Reworking a nanobody against a bacterial thioredoxin family protein

Target, a bacterial thioredoxin family protein (possibly one domain of it): MSGQALSSLDQLSQQLTQHPGLLLYFSTPQCNVCKVLRPKLEALFEEHYPEIKNCYVDTTVTPEISGQYSVFAVPTIILFLDGKEFVRKSRNFSPIELIEEVRRPWEIMHS
Starting binder, a nanobody: QVQLVESGGGLVQAGGSLRLSCAASRRDPNMLLRAWFRQAPGKEREFVAKIFMNTGKKTYGDSVKGRFTISRDNAEYLVYLQMDSLKPEDTAVYYCAAVIMVLIGGRNELPEYWGQGTQVTVSS

Backbone model:
């Protein structure tokens, strides 16, 4: 499922309080790497963690979110567990390795 | 380190009710969830209920849906399990648990913490 675009810090806060897992993807329209990575990452998370909410931030449109979380590069992801940052990855990271890194923590939360 | 202590177990007739309490020795803002599990003699430990501390979202094991309710107090020190319409099959030691996010060596980890358990016996 495609990630939900966020347009404010309030909207992000609402999503964090509604979902025990949330993947936040930071990009820009000019980031060609982001355009390739995003659909791959979204497909992997939908396959492996369908209950993790996917959210999307265009840092050129909503700089307050990237500022609040000190995001200085794209692509960047932050995975939240119960509203707390668990892990972040920037620039060059393996989507498959991220899927494996999330497995045990997600199992602990849902076992 | 957090310590968890269950209370409220005992003997009850089938169809009756009990409320279990789980006290945490301290409040921890990095606590992600509190949960109840149970274990009957000779059986594997079974998930009963959990509550996520930030979202308040609750989930239940299939065998207790509609009969058991997990809740918490305002200070989040206490978590409860209200058990209604009890059956002999609910007889078990009930354990509370917590998952707390802890930074270890630059990585976040999710250690689990467990209480000692409280016996619930449901007679027919």
């Amino acid at each position: 499922m495609s990630g939900q675009a966020l347009s404010s810090l309030d909207q992000l806060s609402q999503q964090l309080t509604q979902h025990p897992g949330l993947l936040l993807y930071f990009s820009t329209p000019q980031c060609n790497v982001c355009k390739v990575l995003r659909p791959k990452l979204e497909a992997l998370f939908e396959e492996h963690y369908p209950e993790i909410k996917n959210c999307y931030v265009d840092t050129t449109v909503t700089p307050e979110i990237s500022g609040q979380y000190s995001v200085f590069a794209v692509p960047t992801i932050i995975l939240f567990l119960d509203g707390k940052e668990f892990v972040r990855k920037s620039r060059n990271f393996s989507p498959i390795e991220l899927i494996e890194e999330v497995r045990r923590p997600w199992e602990i939360m849902h076992s | 380190q957090v310590q968890l202590v269950e209370s409220g177990g005992g003997l009850v007739q089938a169809g009756g009710s009990l409320r279990l309490s789980c006290a945490a020795s301290r409040r921890d803002p990095n606590m992600l969830l509190r949960a109840w599990f149970r274990q009957a003699p000779g059986k594997e430990r079974e998930f009963v209920a959990k509550i996520f501390m930030n979202t308040g979202k609750k989930t239940y094991g299939d065998s207790v849906k509609g009969r058991f309710t997990i809740s918490r107090d305002n200070a989040e020190y206490l978590v409860y399990l209200q058990m209604d319409s009890l059956k002999p099959e609910d007889t078990a030691v009930y354990y509370c648990a917590a998952v707390i996010m802890v930074l270890i060596g630059g990585r976040n980890e999710l250690p689990e913490y467990w209480g000692q358990g409280t016996q619930v016996t449901v007679s027919s």

Both chains are numbered sequentially from the first residue shown. The structures and outcomes here are all computed by a structure prediction model, not measured, and may not reflect real binding.

The site on the target has three parts. One is the end of a helix and the loop after it, L16 to P20. The second is a strand and turn, L81 to F86, with charged D82, K84 and E85 alongside greasy L81 and F86. The third is the C-terminal helix and tail, where P105, I108 and M109 offer a mostly hydrophobic surface.

In the starting model, the nanobody's CDR1 places L32 and L33 near M109. CDR2 lies along the L16 loop and D82, and the side chain of K50 hydrogen-bonds to the backbone of M109. CDR3 sets V99, L110 and E112 against the C-terminal helix, while M101 and N108 reach the strand at F86. Each design below changes one or two binder residues in the running best, which at first is the starting nanobody.

1. The first design paired T to N at position 55, in CDR2, with V to W at position 99, in CDR3. It is predicted to bind far worse than the running best, which was kept. T55 had touched the target's T17 and H19, and V99 had rested against I108. The model gave no trustworthy placement for the new side chains. Tryptophan is much bulkier than valine and may not fit beside I108, but the two swaps were not tested separately.

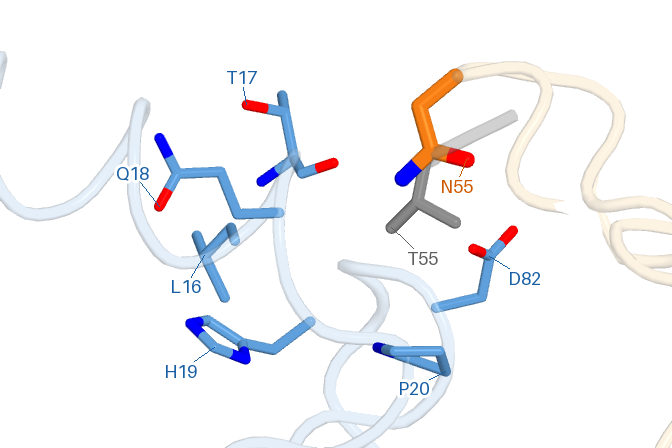
T55N, with the old side chain in gray, the new one in orange and the target's L16, T17, Q18, H19, P20 and D82 in blue. Dashes in these pictures mark polar contacts in a single prediction; some don't hold up in repeat predictions, and the text doesn't count them.

2. Next came L to W at position 32, in CDR1. This swap is expected to hurt, so the running best did not change. L32 had sat against the target's D82, K84 and M109. The tryptophan turned to P105, I108 and M109 instead, giving up the strand. Nearby, L33 lost its contact with M109, and the backbone of M53 lost its hydrogen bond to D82. The larger ring probably displaced its neighbors.

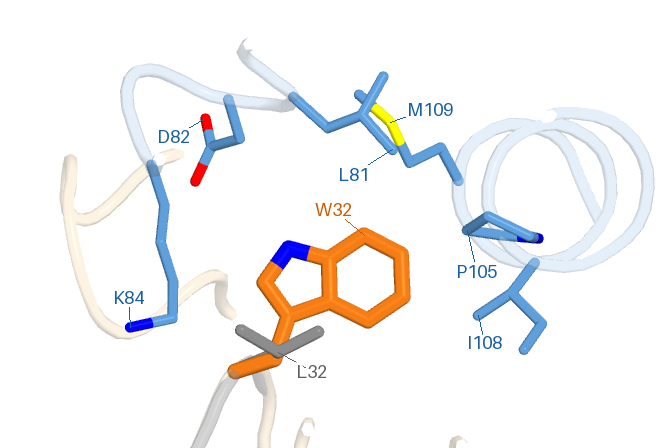
L32W beside the target's L81, D82, K84, P105, I108 and M109.

3. At position 110, in CDR3, L was changed to Q. The design is predicted to bind worse, and the running best stood. L110 had nestled among the target's P105, I108 and M109; the glutamine kept the first two and lost M109. A polar side chain is a likely mismatch for such a greasy patch. New hydrogen bonds elsewhere, from K50 to the backbone of S111 and from N108 to E101, did not make up for it in the prediction.

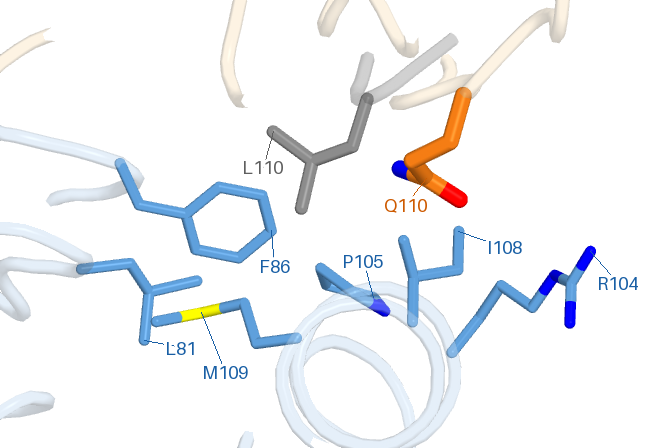
L110Q beside the target's L81, F86, R104, P105, I108 and M109.

4. Two swaps came together here: L to H at position 32 and F to D at position 52, in CDR2. The pair is predicted to be severely damaging, and the running best was retained. F52 had covered the target's P20, D82 and M109, close to where L32 sat. No reliable pose emerged for the pair. Aspartate would bring a negative charge near the target's own acidic D82, a plausible problem, though the histidine may share the blame.

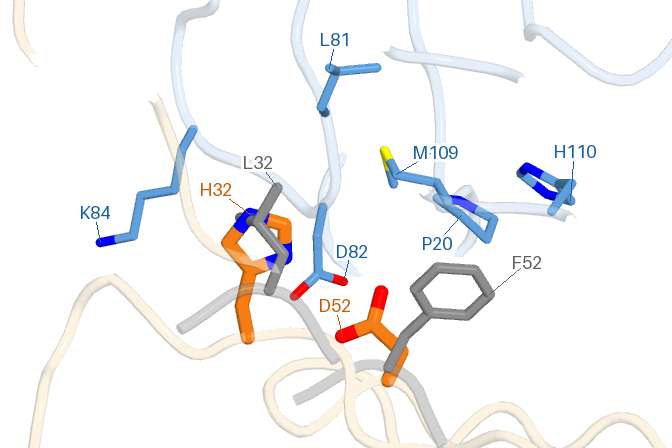
L32H and F52D beside the target's P20, L81, D82, K84, M109 and H110.

5. This design carried N to A at position 54, in CDR2. It is predicted to bind worse than the running best, which remained in place. The side chain of N54 had hydrogen-bonded to the backbone of the target's L16, and alanine cannot do that. The binder's backbone at this position still bonded to D82, and the contact with D82 survived. Losing the polar side chain without a replacement is the likely cost.

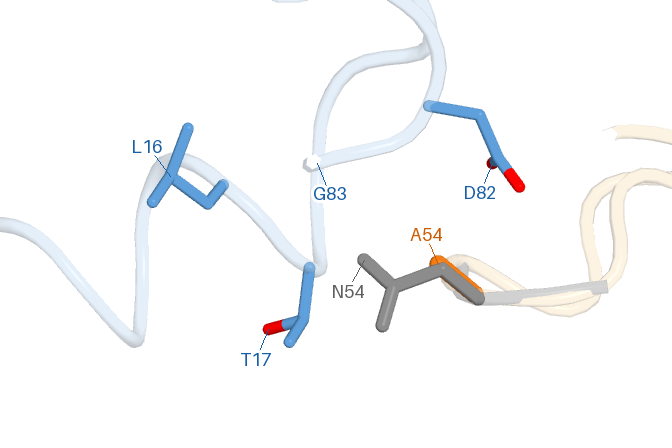
N54A beside the target's L16, T17, D82 and G83.

6. Another pair followed, both in CDR3: N to K at position 108 and L to V at position 110. Together they are predicted to be tolerated, about level with the running best, which was not replaced. The side chain of K108 still hydrogen-bonded to the backbone of F86, though no longer to that of E85. V110 kept P105 and I108, swapping M109 for R104. Both new residues broadly resemble the old ones in character, which may be why little changed, but offsetting effects cannot be ruled out.

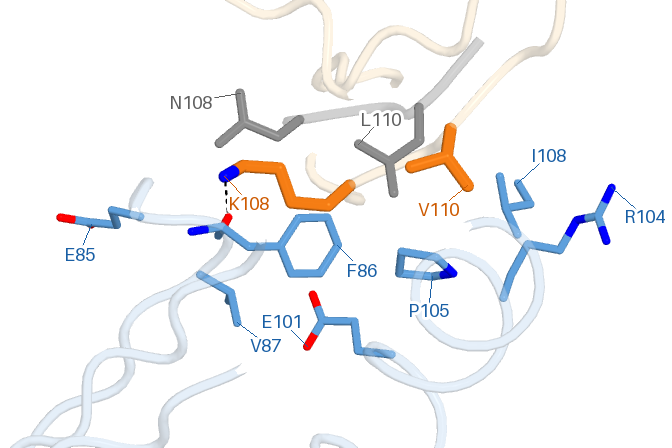
N108K and L110V beside the target's E85, F86, V87, E101, R104, P105 and I108.

7. At position 107, in CDR3, R became T. The outcome is predicted to be nearly unchanged, and the running best was carried on. Neither residue made a steady contact with the target, so a small effect is unsurprising. The one recorded difference was that the neighboring E112 lost its touch on I108.

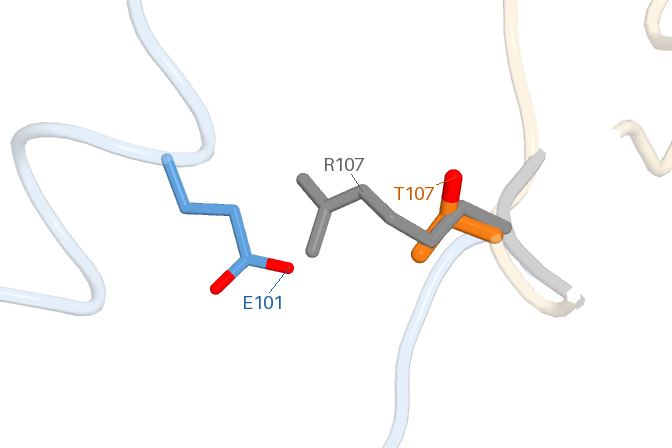
R107T beside the target's E101.

8. Further along CDR3, E was changed to W at position 112. This swap is expected to help, and the design became the new running best. E112 had lain against the target's I108, and W112 does too. A broad aromatic side chain probably suits that greasy neighbor better than a charged one. L110 also gained contact with F86, while M101 lost K84.

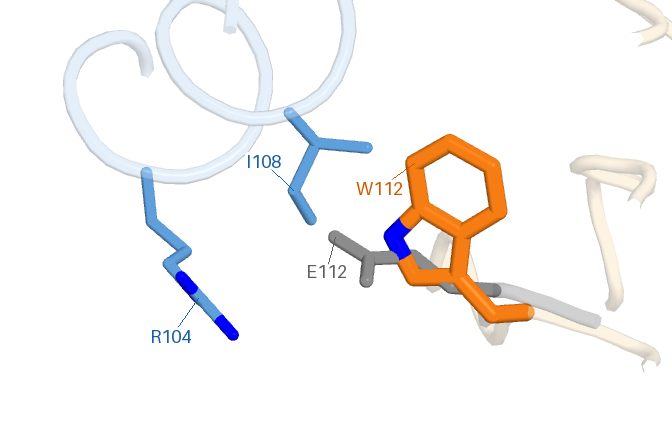
E112W beside the target's R104 and I108.

9. Position 110 was then changed from L to Y. The design is predicted to bind far worse, leaving the running best as it was. By this point L110 touched the target's F86, P105, I108 and M109, a well-enclosed greasy spot. The tyrosine could not be placed with any confidence. It is larger than leucine and carries a polar hydroxyl, and either feature may be hard to fit there.

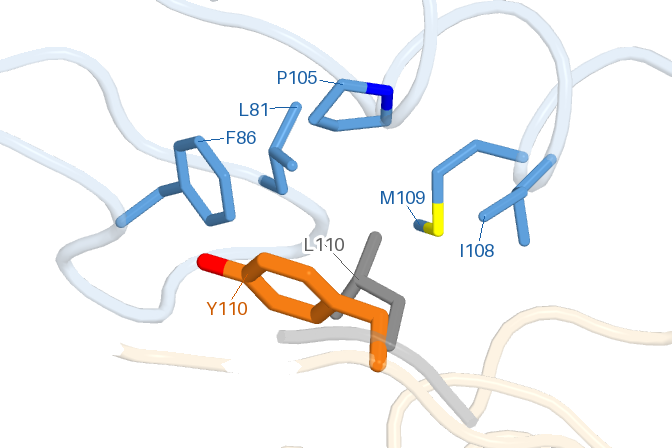
L110Y beside the target's L81, F86, P105, I108 and M109.

10. The next design joined R to K at position 107 with N to I at position 108. It is predicted to be badly damaging, and the running best was kept. In that best, R107 formed a salt bridge with the target's E101, and the side chain of N108 hydrogen-bonded to the backbone of F86. The model offered no dependable pose for the pair. Isoleucine's side chain cannot hydrogen-bond, which may matter more than exchanging one positive charge for another, but the swaps were not separated.

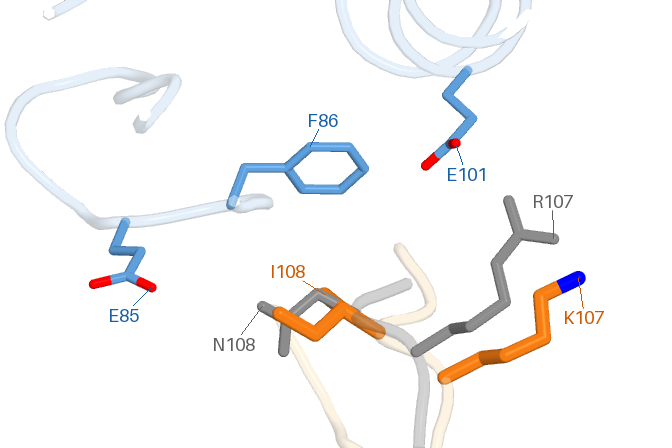
R107K and N108I beside the target's E85, F86 and E101.

11. In CDR1, P was changed to N at position 29. The swap is predicted to be tolerated, with no real difference from the running best, which continued unchanged. At this position it is the binder's backbone that hydrogen-bonds to the target's K84, and that bond was still there with asparagine. This probably explains why the side chain mattered so little. L110 did lose its contact with F86.

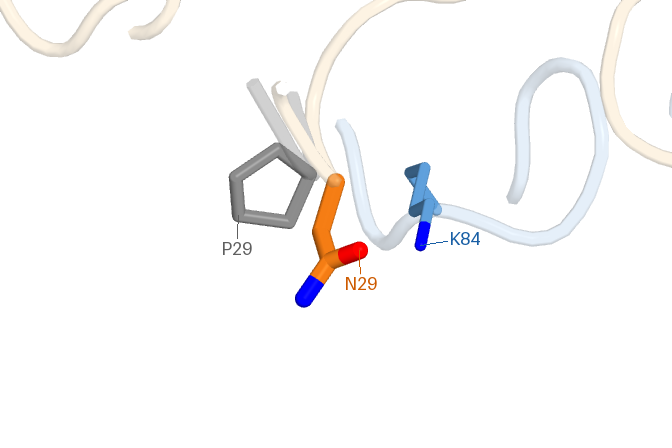
P29N beside the target's K84.

12. Position 99 returned, now on its own, as V to K. The design is predicted to bind far worse, so the running best held. V99 is a small greasy residue resting against the target's I108. Lysine is longer and positively charged, a poor match for a hydrophobic neighbor, and the model could not settle on a convincing pose.

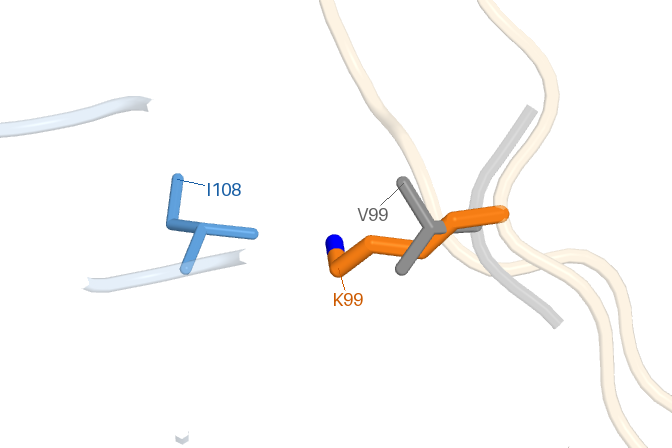
V99K beside the target's I108.

13. At position 54, N was swapped for T. The result is predicted to be about equal to the running best, which was not replaced. The threonine side chain gave up the bond to the backbone of L16 but made new hydrogen bonds to D82 and K84, and it also touched T17. The binder's backbone bond to D82 remained. One set of polar contacts seems to have stood in for another.

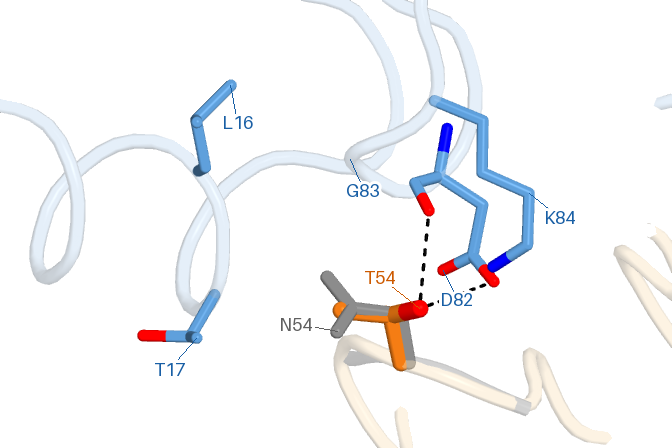
N54T beside the target's L16, T17, D82, G83 and K84.

14. F to L at position 52 was the next swap. It is predicted to be advantageous, and this design took over as the running best. F52 had touched the target's P20, D82, M109 and H110; L52 kept all but H110. The side chain of K50 gained a hydrogen bond to the backbone of I108, while L110 lost F86 and M109. The contacts do not clearly account for the gain, though a smaller greasy side chain may simply fit better.

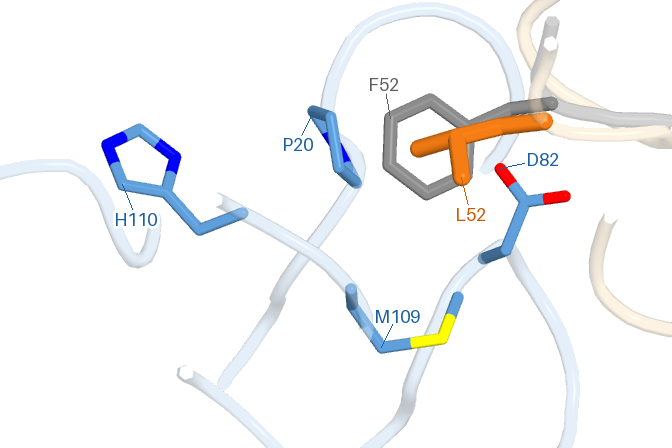
F52L beside the target's P20, D82, M109 and H110.

15. In CDR1, L became I at position 33. The model expects almost no change, and the running best stayed in place. Both residues sat against the target's I108 and M109. They are equal in size and equally greasy, so the similar result is easy to accept.

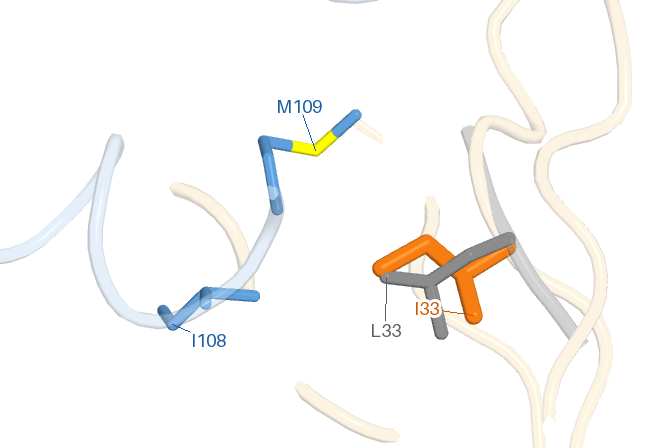
L33I beside the target's I108 and M109.

16. Two loops changed at once here, with M to R at position 53, in CDR2, and N to M at position 108. The design is predicted to bind far worse, and the running best was retained. The backbone of M53 had hydrogen-bonded to D82, and the side chain of N108 to the backbone of E85 and F86. No believable pose came out. Methionine's side chain is a poor replacement for asparagine's hydrogen bonds, but the arginine's part is unknown.

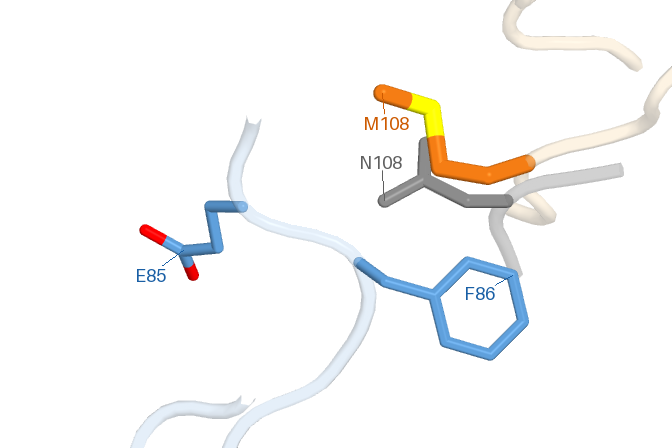
N108M beside the target's E85 and F86.

17. Position 33 was tried again, this time as L to W. The swap is expected to hurt, and the running best was not displaced. The tryptophan side chain hydrogen-bonded to the backbone of I108 and still touched M109, but K50 lost its own bond to the backbone of I108. The bulkier ring may have crowded out the lysine, leaving one bond exchanged for another.

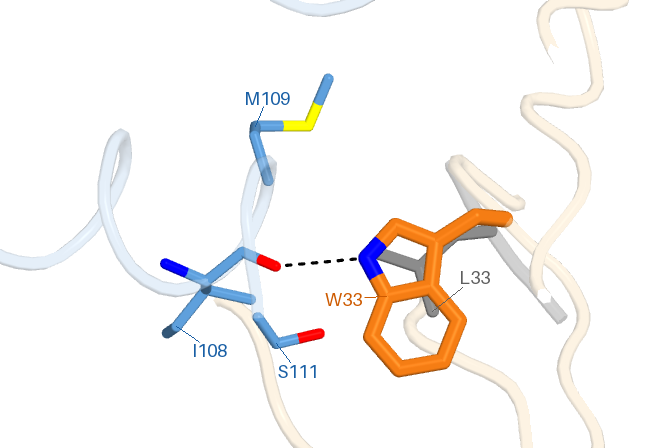
L33W beside the target's I108, M109 and S111.

18. The last design combined N to R at position 54 with T to V at position 55. It is predicted to bind better and became the running best. R54 lost the side-chain bonds to the backbone of L16 and D82 but still touched D82, an oppositely charged partner. It also sits near the positively charged K84, which should not help. V55 touched T17, P20 and D82, and its greasy side chain may suit P20. The binder's backbone bonds to D82 persisted at both positions. Which swap drove the gain is unknown.

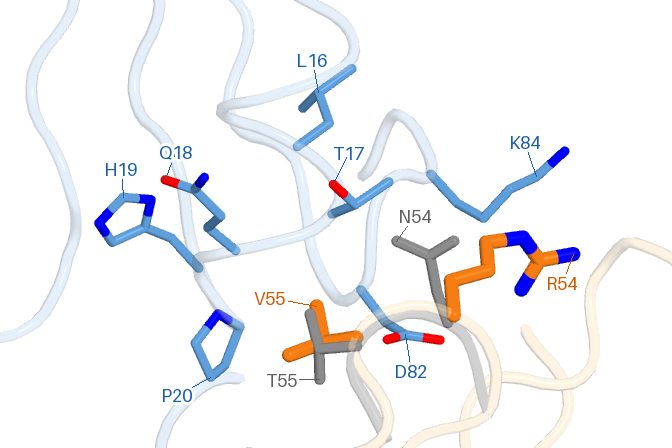
N54R and T55V beside the target's L16, T17, Q18, H19, P20, D82 and K84.

The overall best is this last design, which carries E112W, F52L, N54R and T55V. It is predicted to bind far better than the starting nanobody, and its modelled interface is a confident one.

Final binder: QVQLVESGGGLVQAGGSLRLSCAASRRDPNMLLRAWFRQAPGKEREFVAKILMRVGKKTYGDSVKGRFTISRDNAEYLVYLQMDSLKPEDTAVYYCAAVIMVLIGGRNELPWYWGQGTQVTVSS

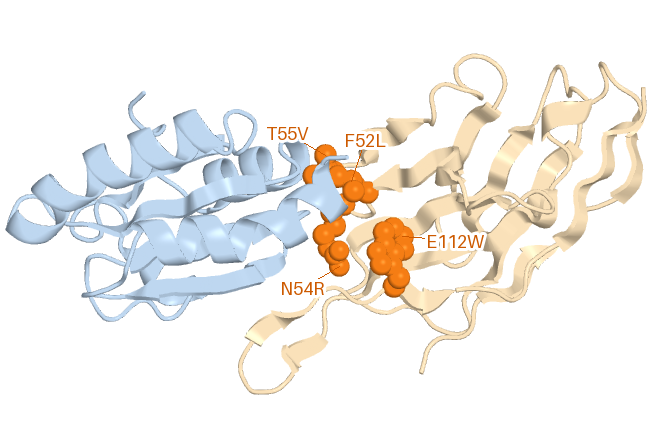
The whole final complex, with the target in pale blue, the binder in pale orange and the side chains that differ from the start as orange spheres.

What this target wants from a binder

The predictions favor a greasy CDR3 against the C-terminal helix. Position 99 sits on I108 and seems to need a small hydrophobic residue: lysine fared far worse, as did tryptophan in a pair. Position 110 favors leucine near P105 and I108. Glutamine and tyrosine both hurt, while valine was tolerated alongside a second swap. At 112, tryptophan was favored over glutamate.

Beside F86, position 108 appears to want a side chain that can hydrogen-bond to the target's backbone. Lysine kept such a bond in a tolerated pair, whereas isoleucine and methionine appeared in pairs that did far worse.

In CDR1, leucine suits positions 32 and 33. Isoleucine also works at 33, but tryptophan was unfavorable at both. In CDR2, leucine was favored over phenylalanine at 52, and aspartate there belonged to a pair that failed badly in the model.

Position 54 is subtler. Alanine hurt, threonine matched asparagine, and arginine came with a predicted gain only alongside valine at 55, so neither deserves sole credit. Backbone hydrogen bonds from this stretch to D82 recur in the better designs and look worth preserving.

Positions 29 and 107 tolerated the single swaps tried, so they look less demanding. Overall, the predictions favor medium-sized greasy side chains on the helix and hydrogen bonding at the strand. They advise against putting charge or extra bulk into the snug spots at 99 and 110.